# Side chains at the interface of a minibinder and myelin P2

The starting design was a helical minibinder of 89 residues, modelled against myelin P2 protein. Nothing was tested at the bench: the structures and all changes in binding described here are computational predictions.

Target sequence: MSNKFLGTWKLVSSENFDEYMKALGVGLATRKLGNLAKPRVIISKKGDIITIRTESPFKNTEISFKLGQEFEETTADNRKTKSTVTLARGSLNQVQKWDGNETTIKRKLVDGKMVVECKMKDVVCTRIYEKV

Starting design: GEDEEEEEEELLRDLRELLQILMQIRDIAQSGDFDKEFMKELFRVAFPLFMELFDVFFKHHGGHHPNEIVELFSKVYDIFAEAYDLLFR

This is the structural model for those sequences.
Amino acid sequence: MSNKFLGTWKLVSSENFDEYMKALGVGLATRKLGNLAKPRVIISKKGDIITIRTESPFKNTEISFKLGQEFEETTADNRKTKSTVTLARGSLNQVQKWDGNETTIKRKLVDGKMVVECKMKDVVCTRIYEKV
Amino acid sequence: GEDEEEEEEELLRDLRELLQILMQIRDIAQSGDFDKEFMKELFRVAFPLFMELFDVFFKHHGGHHPNEIVELFSKVYDIFAEAYDLLFR
Repeated sequence: MSNKFLGTWKLVSSENFDEYMKALGVGLATRKLGNLAKPRVIISKKGDIITIRTESPFKNTEISFKLGQEFEETTADNRKTKSTVTLARGSLNQVQKWDGNETTIKRKLVDGKMVVECKMKDVVCTRIYEKV
Repeated sequence: GEDEEEEEEELLRDLRELLQILMQIRDIAQSGDFDKEFMKELFRVAFPLFMELFDVFFKHHGGHHPNEIVELFSKVYDIFAEAYDLLFR
């Protein structure tokens, strides 16, 4: 994994996140919370284990995984997923699967910013983070 | 009808979700270590949401509303009032 993902990232731009959460089945109240939050994302690595921690005033979540190895995840919106994260062409690509559904979260670096693209069905959300 | 039952189930889900969020706001506000302006802004968003859900409920008041929904509204109101007091004192 590129060391350029490692560090602390602050949300600076968010587009279409409400529609993405709605497509995931997230309720109205939780979506309003999600739209107001400007989380910090902390990415670290110890050996082969990558940890992505997301911090916000209401909720902190954390996942730890080895690339290519499926793991169980409880998401911030309380979905219990089978998730896999891979690295391809410099992009960290996460797939979450639950109840016959699938969503993808692709993290890539563009001009020193972390661009996160979330897709569910035909809904595409883009969230941009800057290194703190 | 089925449409009415779907609306009531959605209302119940939204009310439970709102209750959980308001309880978290109350608990965080009691801790004393919180982003006060963020919490106030979230609360200001929560009030119109509560009023919207209340309005939907009373449009269907003549239907078959379970006592569970009425009790949930009362609980949401109580927690809402408590959280307001903590945030805006």

The binder's first two helices lay against a helix of the target and a nearby loop. From helix 1, Glu17 hydrogen-bonded to the backbone and side chain of target Thr30, Ile21 met target Ala29, and Gln24 rested on target Phe58. From helix 2, Phe38, Met39, Glu41, Leu42, Val45 and Leu49 covered a largely nonpolar surface, running from target Pro57 and Phe58 past Leu36 and Leu33 to Leu28.

Each step applied mutations to the parent, the best binder so far, and was judged against it.

## Step 1: E17V, Q24M, F38Y

These mutations brought a predicted loss, and the binder could not be placed reliably. Valine cannot make the hydrogen bonds that Glu17 made to target Thr30, a plausible cause. Met24 and the added hydroxyl of Tyr38 also altered side chains beside target Phe58, so the blame could not be assigned.

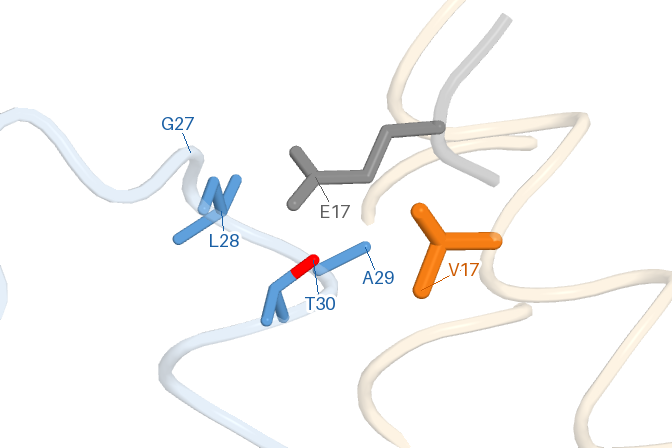
E17V is shown near target Gly27 to Thr30, with the old side chain gray, the new one orange and the target's residues blue. Each close-up shows one of several predicted models, with close polar atoms joined by dashes; only those that persist from model to model count as bonds in the text.

## Step 2: E17M, Q24L, L49I

The outcome was a predicted loss, with the binding position uncertain. Methionine kept the reach of Glu17 but lacked its carboxylate. Leu24 removed a polar group beside target Phe58, and Ile49 changed the branching of a side chain that had met target Leu28 and Ala29. The parent stayed.

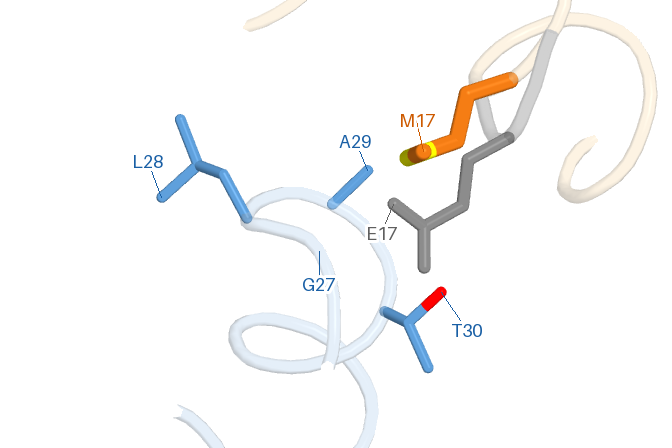
E17M is shown beside target Gly27, Leu28, Ala29 and Thr30.

## Step 3: F38W, M39F, L42A

Together these gave a large predicted gain and became the parent. Trp38 kept the contacts with target Leu36, Ala37, Pro57 and Phe58, while Phe39 reached Pro57 as well as Phe58. Ala42 only grazed the target leucines that Leu42 had pressed against. Binder Glu17 gave up some packing on Thr30 but added hydrogen bonds to the backbone of target Leu28 and Ala29.

Aromatic rings stack well against proline and phenylalanine, and shrinking position 42 may have let the binder settle around them.

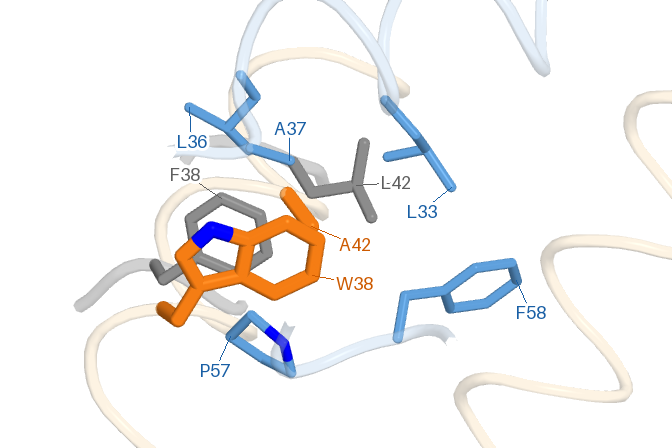
F38W and L42A are shown with target Leu33, Leu36, Ala37, Pro57 and Phe58.

## Step 4: W38F, E41R, N67R

Predicted binding was essentially unchanged, so the parent was retained. Phe38 touched the same target residues as tryptophan, Arg41 made less contact with target Leu36 than glutamate had, and position 67 in helix 3 stayed off the interface. Unless effects cancelled, either ring served at position 38.

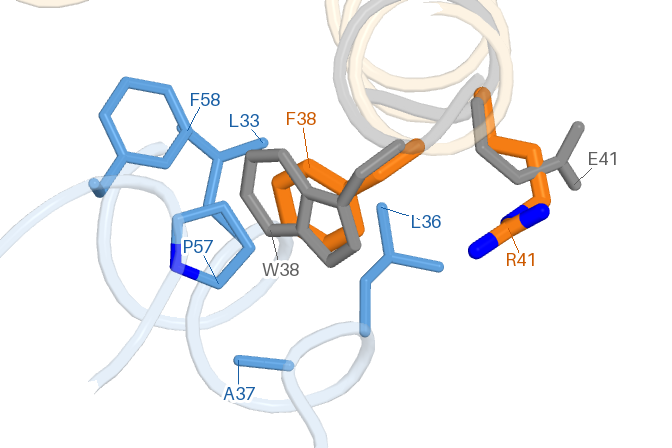
W38F and E41R are shown near target Leu33, Leu36, Ala37, Pro57 and Phe58.

## Step 5: I21Q, I28N, E41D

A large predicted loss followed, with no dependable model of the complex. In the parent, Ile21 sat among target Ala29, Thr30, Leu33 and Phe58, where a glutamine amide would probably be costly to bury. Asn28 replaced a hydrophobic residue that skimmed Phe58, and Asp41 shortened the reach toward target Leu36. Both are also poor helix formers.

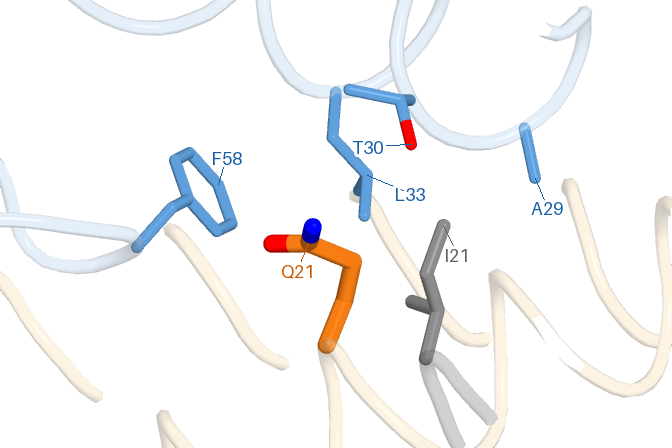
I21Q is shown among target Ala29, Thr30, Leu33 and Phe58.

## Step 6: E17L, L18I, I25Y

This set also produced a large predicted loss, and the binder's placement became doubtful. Leu17 could not replace the hydrogen bonds to target Leu28, Ala29 and Thr30. Binder Leu18 and Ile25 had made only glancing contact with Ala29 and Phe58, respectively, but a new branch or a bulky ring could have disturbed helix 1.

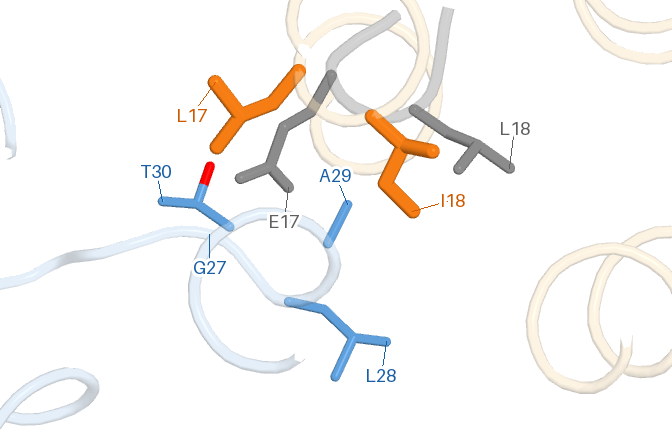
E17L and L18I are laid onto the parent's pose beside target Gly27 to Thr30.

## Step 7: E17D, I21V

Shortening both side chains yielded a predicted gain, and the pair was carried forward. Asp17 preserved all of glutamate's hydrogen bonds. Target Leu28 to Thr30 begin a helix, where exposed backbone NH groups welcome a carboxylate, and aspartate may supply one with less flexibility to lose. Val21 no longer reached target Phe58 but stayed against Ala29, Thr30 and Leu33. Neither mutation was tested alone.

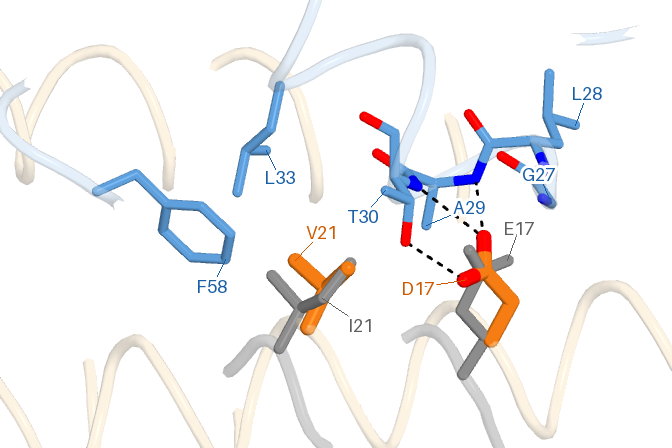
E17D and I21V are shown with target Gly27 to Thr30, Leu33 and Phe58.

## Step 8: L18A, A42K, L49Q

The model returned a large predicted loss and no trustworthy arrangement. All three positions had made nonpolar contacts: Leu18 with target Ala29, Ala42 with Leu33, and Leu49 with Leu28 and Ala29. The mutations removed bulk, introduced a long charged chain and added an amide, respectively, and each could have spoiled that packing.

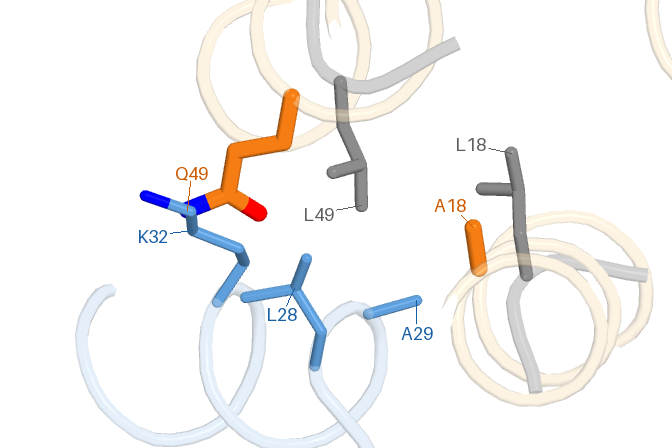
L49Q and L18A are laid onto the parent's pose near target Leu28, Ala29 and Lys32.

## Step 9: Q24R, E41R, F73M

This combination became the parent with a predicted gain. Arg24 still lay against target Phe58 and now also hydrogen-bonded to its backbone, as a long chain ending in hydrogen-bond donors can. Binder Trp38 picked up target Leu33. Arg41 only brushed Leu36, and Met73 was away from the target. Since E41R had appeared in a neutral set in step 4, Arg24 was the likeliest contributor, though it was not isolated.

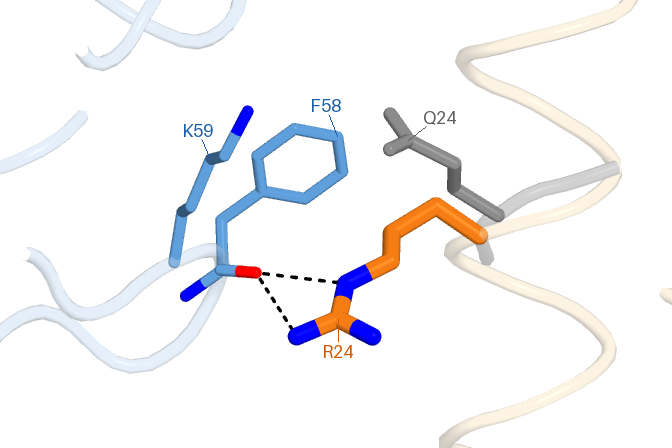
Q24R is shown beside target Phe58 and Lys59.

## Step 10: L18I, R41F

The pair caused a large predicted loss. Ile18 still met target Ala29, Phe41 engaged target Leu36 more fully than arginine had, and binder Val45 gained contact with Leu36. Only the contact between Trp38 and target Ala37 disappeared. These changes did not explain so large a drop, and they showed that added hydrophobic contact need not improve a design.

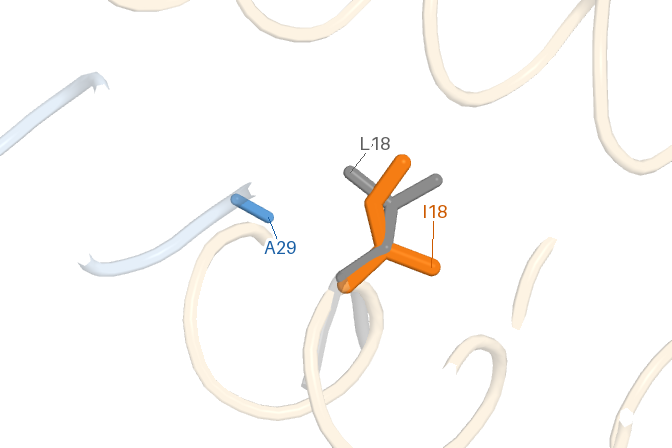
L18I is shown next to target Ala29.

## Step 11: V21F, F39Y

Here too the predicted loss was large, and no convincing complex emerged. Val21 had fitted against target Ala29, Thr30 and Leu33, a space probably too tight for a phenyl ring. Tyr39 added a hydroxyl to the ring that lay on target Pro57 and Phe58, possibly without a partner for it.

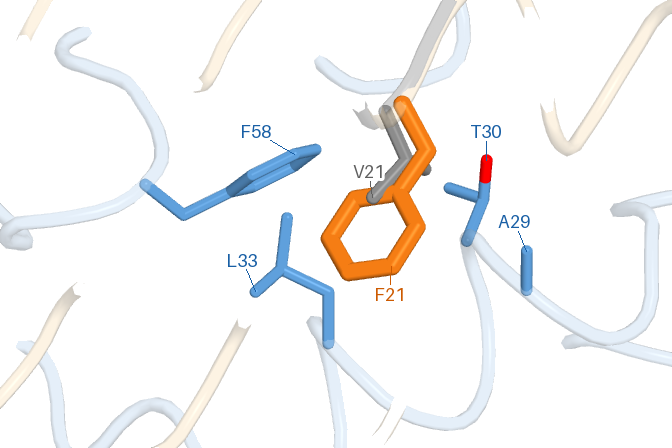
V21F is shown among target Ala29, Thr30, Leu33 and Phe58.

## Step 12: I79T, F80L, D85A

These helix 3 mutations delivered a predicted gain and were kept. None of the positions touched the target consistently before or after, so the contacts offered no explanation. An indirect effect on the packing of the binder's own helices was possible.

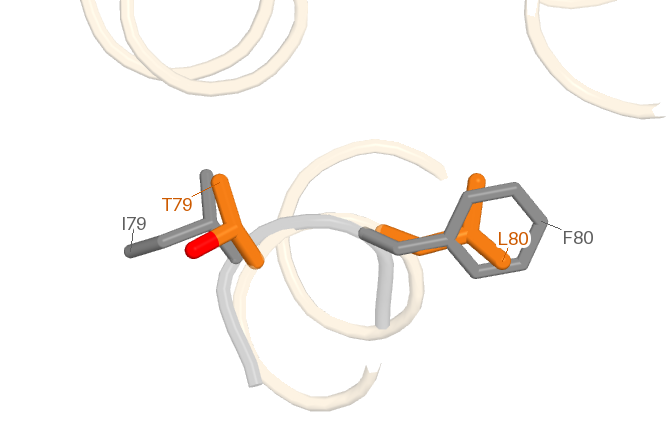
I79T and F80L are shown, with no target residue close enough to be drawn.

## Step 13: V21A, R24W, L49A

The result was a large predicted loss, with the docking unresolved. The alanines stripped away nonpolar bulk that had met target Ala29, Thr30 and Leu33 from position 21, and Leu28 and Ala29 from position 49. Tryptophan was also unlikely to reproduce the hydrogen bond from Arg24 to the target's Phe58 backbone.

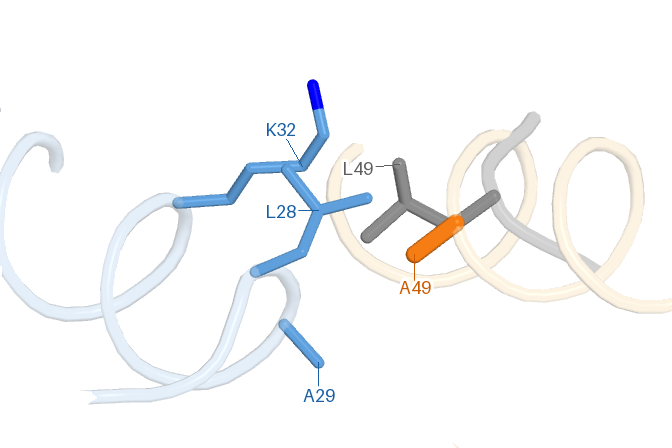
L49A is shown near target Leu28, Ala29 and Lys32.

## Step 14: Q30R, P66N

These made no appreciable predicted difference, and the parent stood. Binder position 30 in helix 1 and position 66 in a loop had no lasting contact with the target, with either the old or the new side chains.

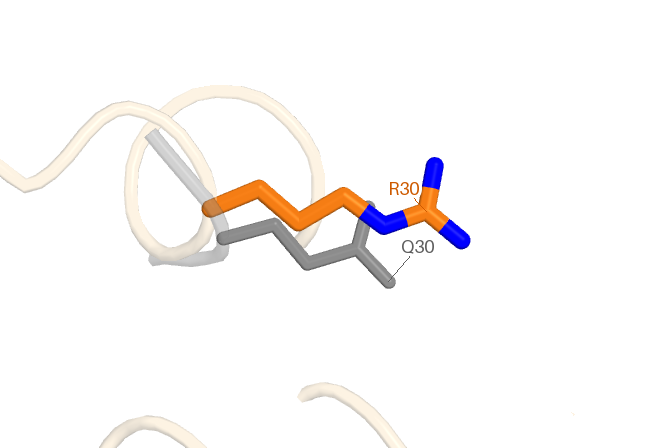
Q30R is shown, with no target residue near enough to appear.

## Step 15: D17Q, R24W, W38Y

A large predicted loss came with these mutations, and the binder had no well-defined position. Glutamine can hydrogen-bond, but it lacks the charge that Asp17 offered to the backbone of target Leu28 to Thr30. Trp24 again replaced the arginine at target Phe58, and Tyr38 brought a hydroxyl to the nonpolar patch around Leu36 and Pro57. Any of these could have contributed.

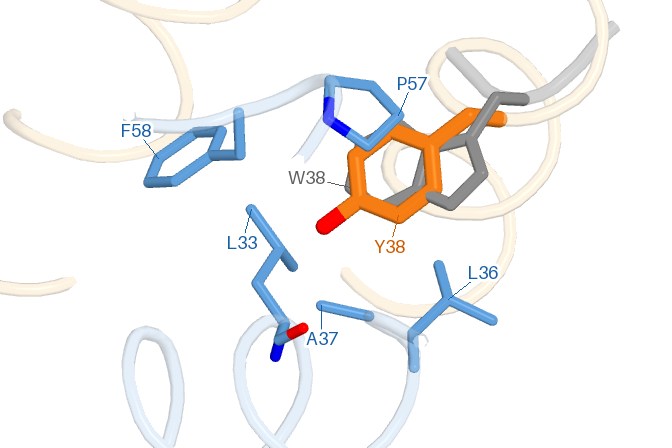
W38Y is laid onto the parent's pose with target Leu33, Leu36, Ala37, Pro57 and Phe58.

## Step 16: V21I, R24K, A42V

Although chemically conservative, this set gave a large predicted loss and an unreliable placement. Ile21 had been accommodated in earlier parents, so it was a weak suspect by itself. Lysine may have missed arginine's hydrogen bond to target Phe58. Valine, branched close to the backbone, may have fitted poorly near target Leu33 and Leu36, where alanine and, earlier, leucine had both sat.

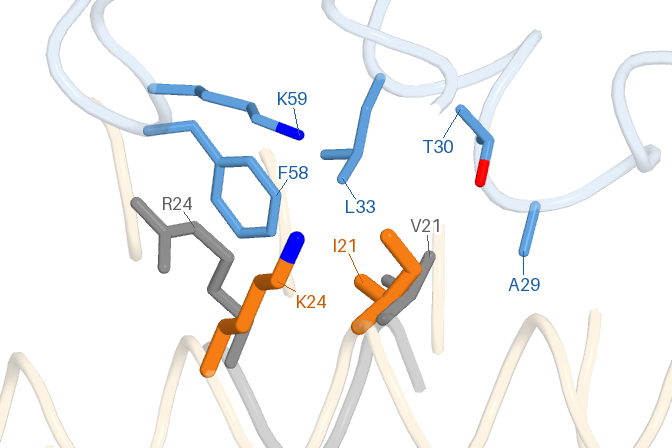
V21I and R24K are shown with target Ala29, Thr30, Leu33, Phe58 and Lys59.

## Step 17: W38M, F39Y, V45E

The predicted loss was large, and the binder shifted on the target. Met38 kept only Pro57 of tryptophan's partners, Tyr39 lost target Phe58, and Glu45 met target Leu36 where valine had met Lys32. Binder Arg24 formed new hydrogen bonds to the backbone of target Ser56 and Pro57, but these apparently did not make up for the lost aromatic packing.

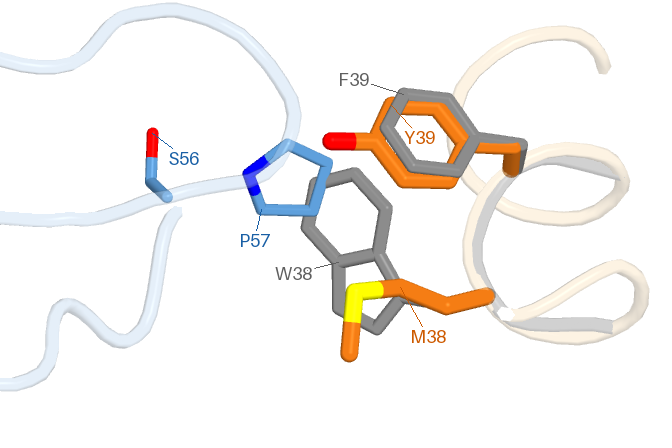
W38M and F39Y are shown near target Ser56 and Pro57, with the parent laid onto the new pose.

## The resulting design

The best design came from step 12 and combined the mutations of steps 3, 7, 9 and 12. It showed a large predicted gain over the start, with a confidently modelled interface.

Final design: GEDEEEEEEELLRDLRDLLQVLMRIRDIAQSGDFDKEWFKRAFRVAFPLFMELFDVFFKHHGGHHPNEIVELMSKVYDTLAEAYALLFR

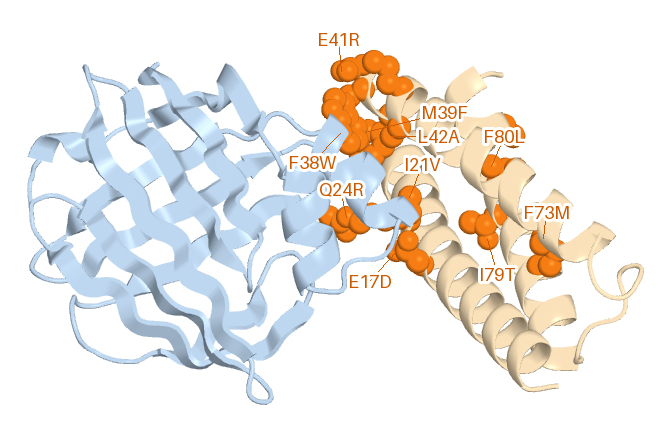
The whole final complex shows the target in pale blue, the binder in pale orange and the side chains that differ from the start as orange spheres.

## What this target wants from a binder

Because mutations came in groups, these preferences are inferences. The predictions favored a carboxylate at binder position 17, aspartate in the best design, bonded to the start of the target helix at Leu28 to Thr30. Around it they favored aliphatic side chains: Leu18 and Leu49 against target Ala29 and, for the latter, Leu28, a compact Val21 toward Leu33, and Val45 against Lys32.

At the target's Pro57 and Phe58 loop, they favored tryptophan or phenylalanine at binder position 38, phenylalanine at 39, and arginine at 24 to reach the Phe58 backbone. A small Ala42 accompanied these rings, and Arg41 was tolerated beside target Leu36.

The predictions argued against an uncharged residue at 17, tyrosine at 38 or 39, a polar, tiny or aromatic residue at 21, and replacing either leucine at 18 and 49. Each of these appeared only in variants with a predicted loss.